Designing a minibinder against a Blautia Rrf2 family regulator

A methionine on one of the target's helices marks this site, with lysines further along the same helix and a glycine-rich loop nearby. The target is an Rrf2 family transcriptional regulator from Blautia, possibly one domain of it, and the binder is a 76-residue minibinder. Every structure and binding outcome here is a computed prediction, and none comes from an assay.

Target sequence: MQLKLTTDYAIRTVVYLATQSGITSVAEIGSKMGISENYLMKVLKALKDAGLVAGYQGKRGGYAISKKPEEISLWDIVEVMEGTTKINRCLEADEFCSRHGTQFCAMRKYYQGLQKQMEEYLSGITIDKVLEKEAVG

Starting binder: GGPATEEEVVMATNELFNEVDNEYDAAMAENAAAVAARKGKGTTPEEEEAEKERITGKYMRKYGRRRSALRARLLQ

The binder's first helix runs across that methionine, M41, reaching the target's Q57 to G61 loop on one side and its K45 and K48 on the other. The second helix lies against target residues E37 to K42. Both chains have a Y63, so I specify whose is meant. Each round makes substitutions in the parent, the best design so far, and is compared with it.

Round 1. The predicted binding call for F17L is a large loss. In the first helix, F17 rests against the target's V26, M41 and Y63, and with leucine there the complex cannot be placed reliably. Leucine is still hydrophobic, so the patch probably needs the size or flat face of the ring as well.

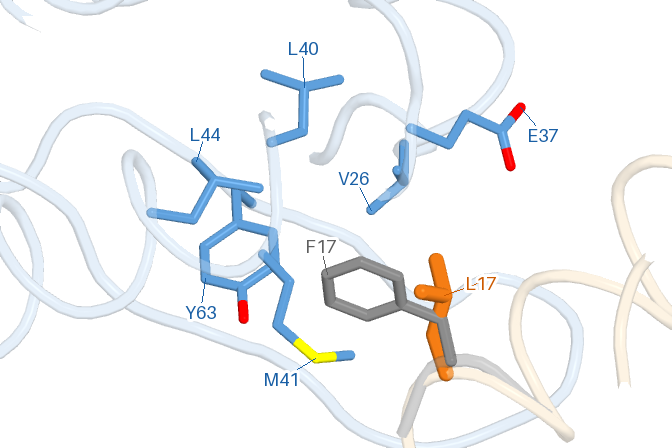
F17L overlaid on the parent's pose near target V26, M41 and Y63, with the old side chain gray, the new one orange and target residues blue. The close-ups each come from a single predicted structure, whose polar contacts are dashed; the discussion ignores those that don't recur across predictions.

Round 2. D25E is judged beneficial to predicted binding, and becomes the parent. On the first helix, D25 forms salt bridges with target K45 and K48. Glutamate keeps these and also lies against K45, though it comes close to the like charge of target D49. The added contact may outweigh that repulsion in this setting.

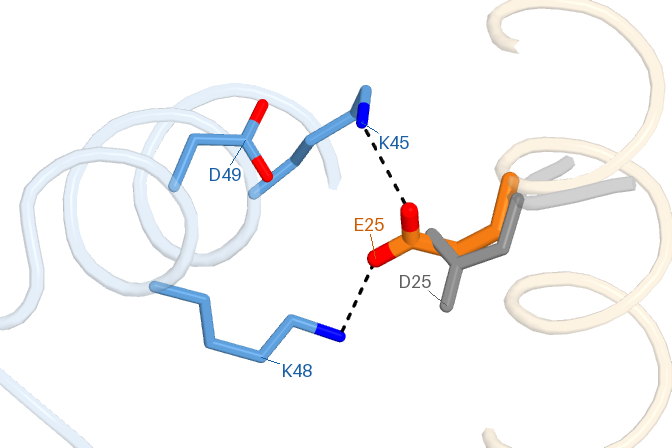
D25E with target K45, K48 and D49.

Round 3. Once Y63F is made, the binder is predicted to grip far more loosely than the parent does. The binder's Y63, on the second helix, hydrogen bonds to target E37 and leans on E37, N38 and M41. Removing just the hydroxyl leaves no dependable pose, which suggests that the hydrogen bond helps fix this helix in place.

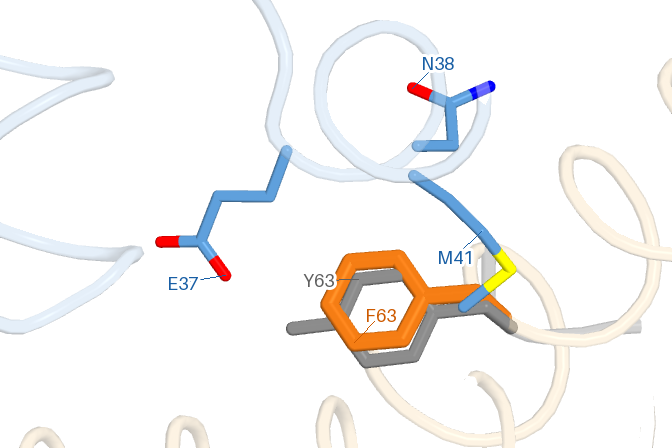
Y63F superimposed on the parent's pose, beside target E37, N38 and M41.

Round 4. For E7R with N18Y, the computed call is a large loss, with the binding mode unresolved. In the first helix, E7 pairs with target R60 and N18 touches target Q57. Arginine would set a positive charge against R60, and tyrosine may crowd the loop, but their effects cannot be separated.

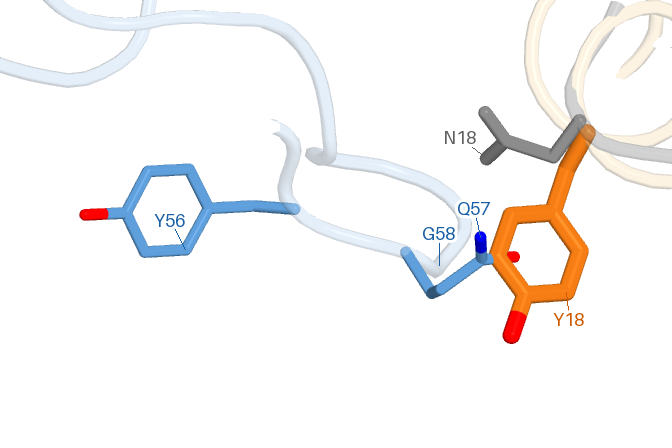
N18Y overlaid on the parent's pose near target Y56, Q57 and G58.

Round 5. The E25K variant comes out as strongly detrimental to predicted binding. It replaces the acid that pairs with target K45 and K48 with another lysine, and no convincing complex emerges. Repulsion from those lysines is the likely cause, and any attraction to target D49 seems insufficient to compensate.

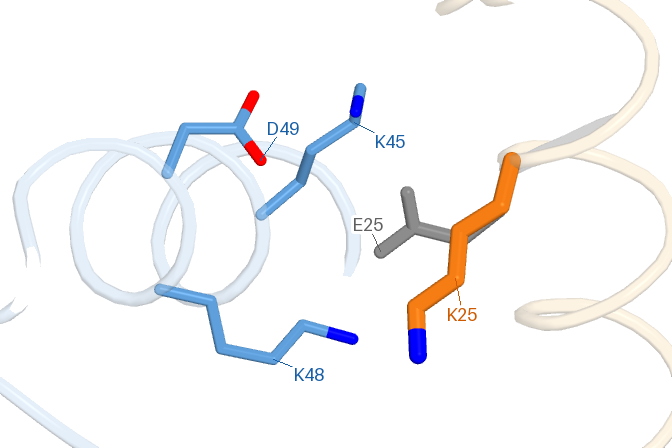
E25K placed on the parent's pose, with target K45, K48 and D49.

Round 6. With N22I and E25A, the binder is expected to hold far more weakly than the parent. Isoleucine cannot make the hydrogen bond from N22, in the first helix, to target Q57, and alanine cannot pair with K45 or K48. The pose becomes uncertain, and either substitution could be responsible.

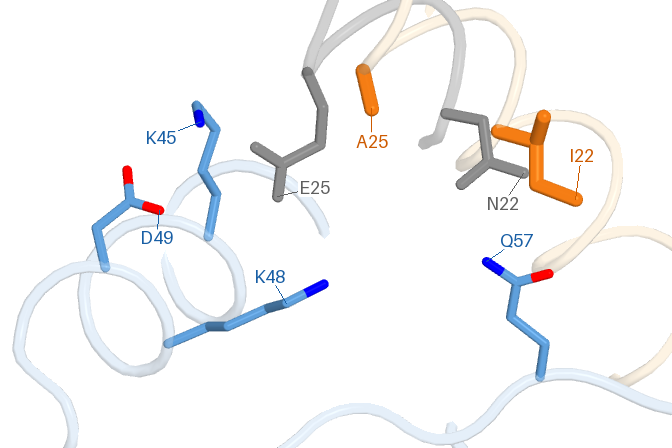
E25A and N22I with target K45, K48, D49 and Q57.

Round 7. The prediction for F17H is a large loss of binding. Histidine offers a flat aromatic ring to the target's V26, M41 and Y63, yet the model finds no trustworthy pose. Its ring is smaller and more polar than that of phenylalanine, and its nitrogens are probably costly to bury here.

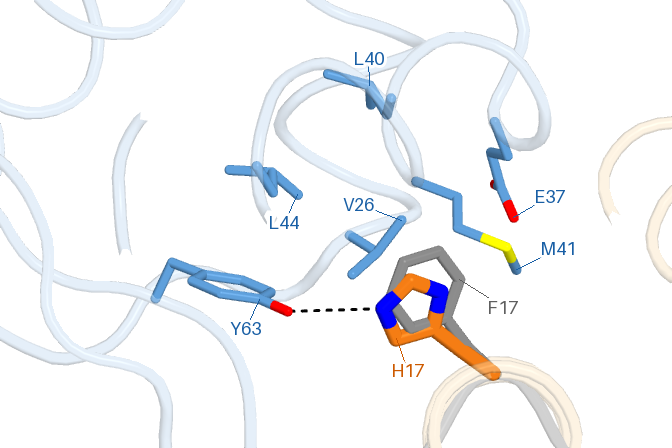
F17H among target V26, L40, M41, L44 and Y63.

Round 8. N22Q is rated strongly detrimental to computed binding. The longer amide still hydrogen bonds to target Q57, while the binder's N18 loses its contact with that residue. Q57 may be shifting to accommodate the extra length, but so small a change in contacts does not explain so large a drop.

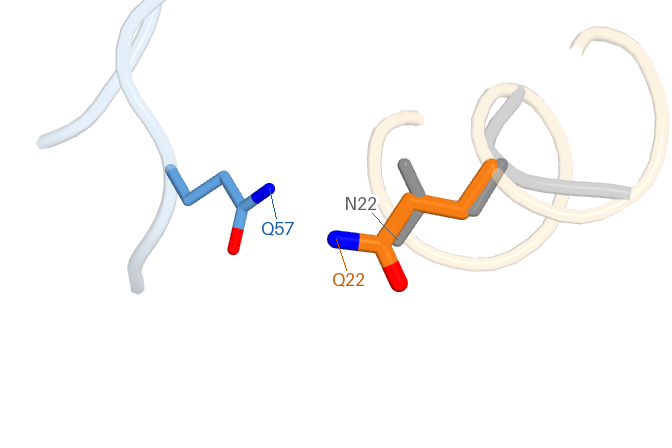
N22Q beside target Q57.

Round 9. Once N14Y and Y63D are made, the predicted grip is far looser than the parent's, and the docking is unreliable. N14, in the first helix, hydrogen bonds to the backbone of target K59 and G61, where a tyrosine may not fit. Aspartate at binder position 63 gives up the ring against M41 and brings a negative charge toward E37. Both are plausible liabilities, and this round does not distinguish them.

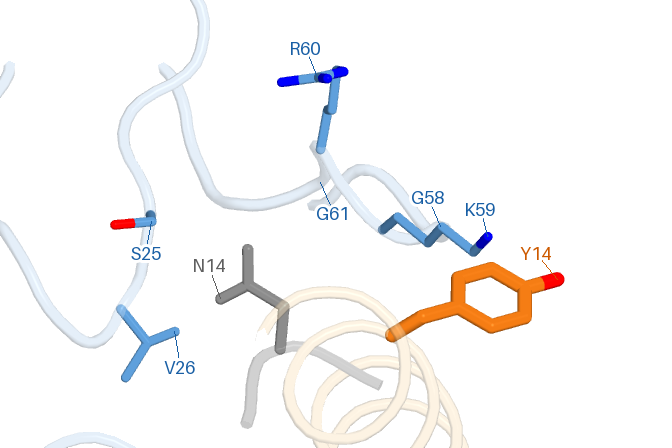
N14Y laid over the parent's pose, with target S25, V26 and G58 to G61.

Round 10. The modelled binding call for M28Y is a large loss. Tyrosine lies against target K45, as the methionine does from this end of the first helix. Elsewhere, binder F17 gains contact with target L44, and binder Y63 loses contact with target N38. These hint at a small shift in seating, but leave the size of the loss unexplained.

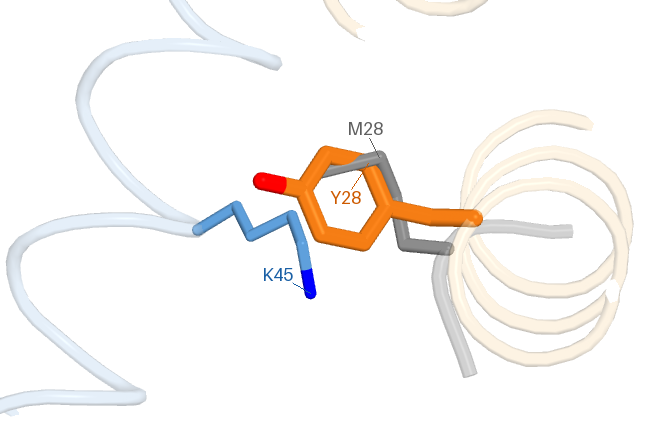
M28Y beside target K45.

Round 11. F17N proves highly detrimental in the prediction, giving no well-defined complex. A small polar amide replaces the ring that covers the target's V26, M41 and Y63. As with leucine and histidine, the patch is probably left underfilled, and asparagine adds the cost of taking a polar group out of water.

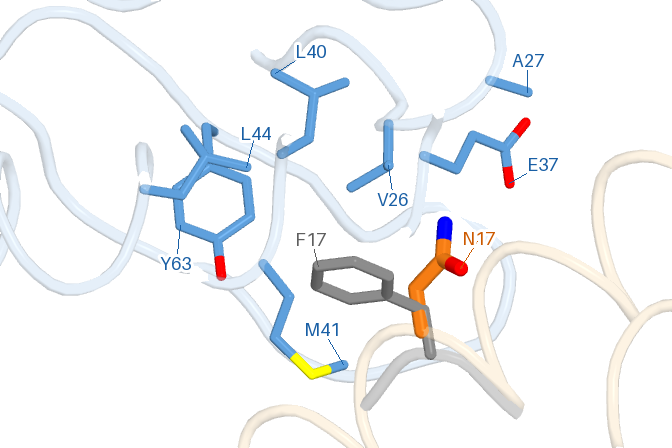
F17N overlaid on the parent's pose, among target V26, L40, M41, L44 and Y63.

Round 12. With M11W, the binder is predicted to hold the target much more loosely than the parent does. M11, early in the first helix, rests along target K59, and the tryptophan variant has no reliable placement. A flexible methionine can follow a lysine's aliphatic stem, whereas a rigid indole may be too bulky beside this loop.

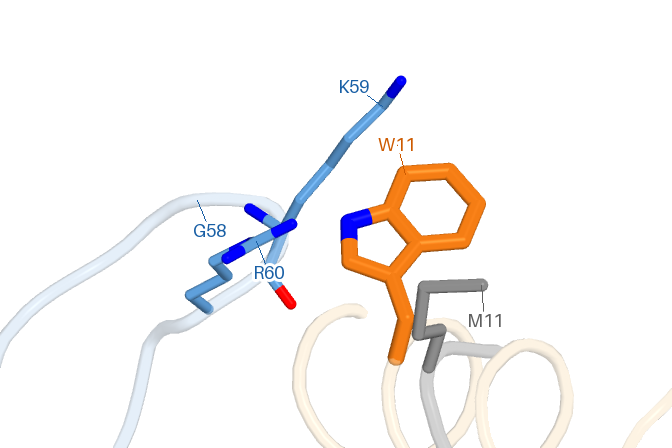
M11W next to target G58, K59 and R60.

Round 13. The computed call for N14D is a large loss of binding, with the pose left in doubt. Aspartate is nearly the same shape as asparagine, but cannot donate a hydrogen bond. Since N14 bonds to the backbone of target K59 and G61, I infer that the loop needs the amide as a donor, despite the positive side chains nearby.

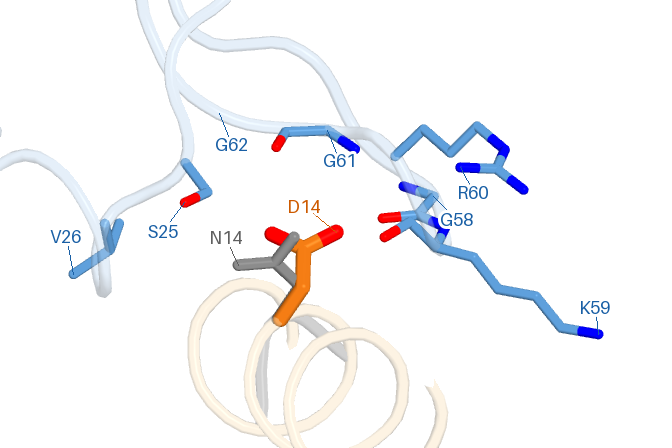
N14D superimposed on the parent's pose, with target V26 and G58 to G62.

Round 14. The variant carrying E25Q and R67H is judged highly detrimental to predicted binding. Glutamine removes the charge facing target K45 and K48. Histidine, shorter and mostly neutral, is unlikely to replace the salt bridge from R67, on the second helix, to target E37. No credible pose remains, and the loss cannot be assigned to one substitution.

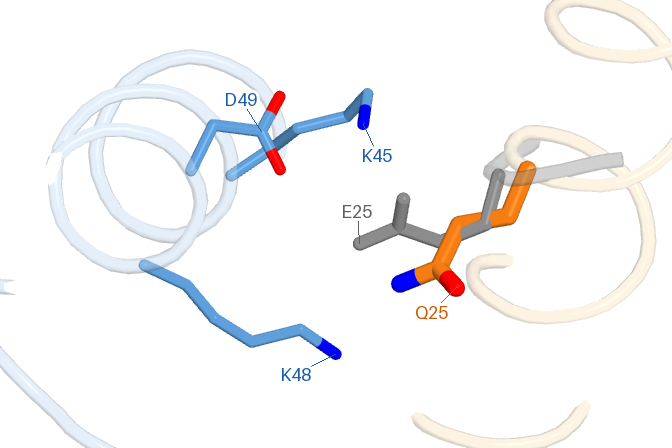
E25Q with target K45, K48 and D49.

Round 15. Once D21M is made, the binder is predicted to grip more tightly than the parent, and this design is carried forward. D21, one turn along from F17, forms a salt bridge with target K48; methionine instead settles against M41 and K45. Binder F17 now also reaches target L40 and L44, and binder V10 meets target A27, while E25 loses its salt bridge to K45. The enlarged hydrophobic contact appears to be worth more than the ion pairs it costs.

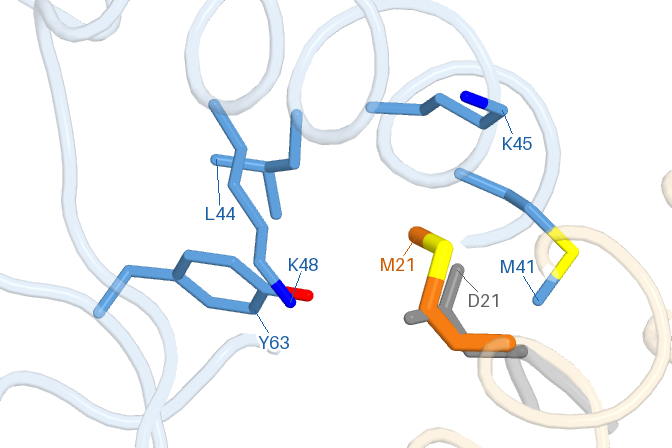
D21M among target M41, L44, K45, K48 and Y63.

Round 16. For F17V, the predicted result is a large loss of binding. In the new parent, F17 touches the target's V26, L40, M41, L44 and Y63. Valine is probably too short to span them, and its branched side chain is less comfortable in a helix. The complex again cannot be placed with confidence.

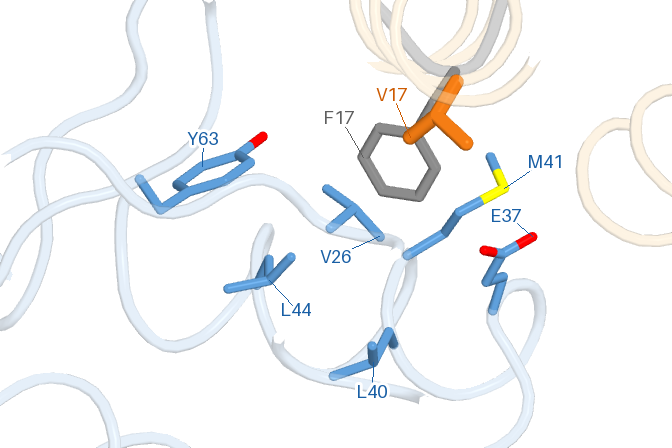
F17V with target V26, L40, M41, L44 and Y63.

Round 17. Y24R comes out as severely detrimental to modelled binding, with no settled pose. From the first helix, Y24 covers target M41 and K45. Arginine gives up that aromatic surface and puts a positive charge near target K42 and K45, so poorer packing and repulsion may both contribute.

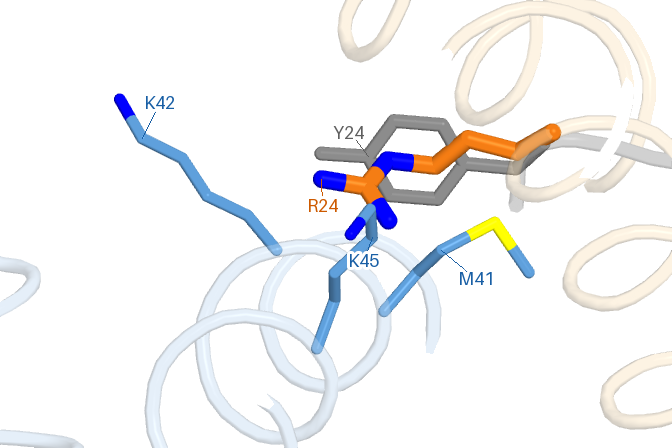
Y24R overlaid on the parent's pose near target M41, K42 and K45.

Round 18. With Y63W, the binder is expected to grip more loosely than the parent does. Tryptophan stays against target M41 and hydrogen bonds to the backbone of E37, but loses the tyrosine's packing with E37 and N38. Binder N14 gains a hydrogen bond to the backbone of target V26. The loss is milder than with phenylalanine in the earlier parent, consistent with a need for a ring that can donate a hydrogen bond.

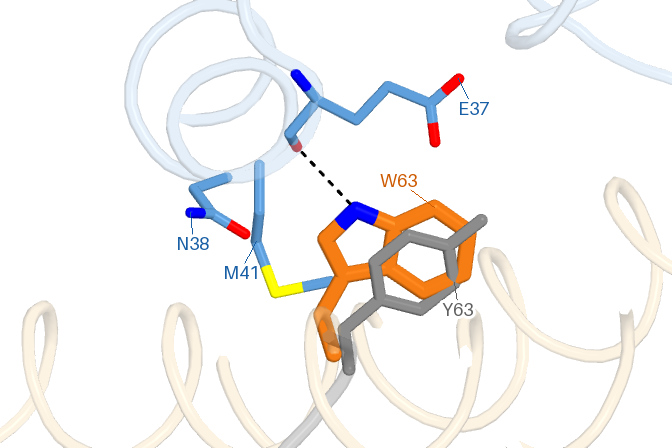
Y63W beside target E37, N38 and M41.

Round 19. The predicted binding call for N18Q with E25D is a gain, and both are kept. Q18 retains the contact with target Q57 and reaches the backbone of G58 with a new hydrogen bond. D25 keeps the packing on K45 and the salt bridge to K48, and restores the salt bridge to K45, although it sits close to D49. Neither substitution can be credited alone. Because E25D reverses an earlier gain, the preferred acid may depend on its neighbours, or Q18 may be compensating for it.

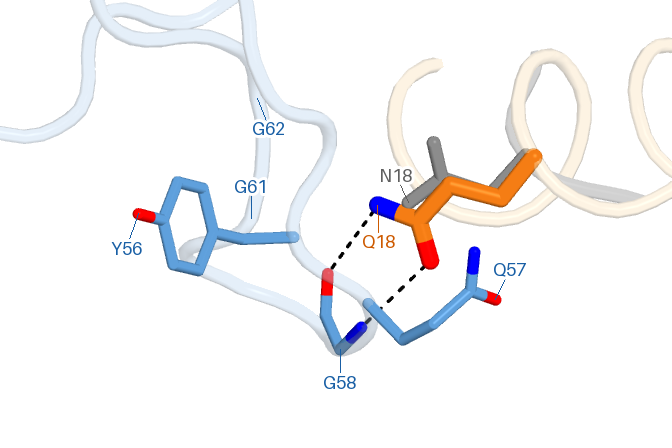
N18Q with target Y56, Q57, G58, G61 and G62.

The best design overall is the one from round 19, which differs from the start by N18Q and D21M. Its predicted binding is far better than that of the starting design, and its interface is modelled with confidence.

Final binder: GGPATEEEVVMATNELFQEVMNEYDAAMAENAAAVAARKGKGTTPEEEEAEKERITGKYMRKYGRRRSALRARLLQ

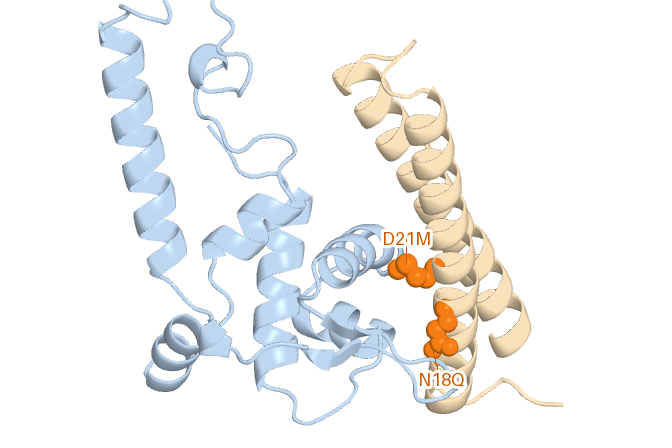
The final complex, with the target pale blue, the binder pale orange and side chains that differ from the start as orange spheres.

The predictions favor a hydrophobic centre built around target M41. Binder position 17 wants phenylalanine, with the smaller or more polar replacements all faring far worse. Beside it, methionine does better than aspartate at 21, and tyrosine does much better than arginine at 24. On the second helix, the binder's Y63 is favored for combining ring packing with a hydrogen bond to target E37, which also pairs with binder R67.

Around that centre, the models favor an acid at binder position 25 facing target K45 and K48, and a neutral amide at 14 for the loop backbone. Glutamine at 18 reaches that backbone too, and E7 complements target R60, though neither position is tested alone. The changes to avoid, by these predictions, are positive charge facing the target's lysines, an acid at 14, a longer amide at 22, and bulky rings in place of the binder's methionines at 11 and 28.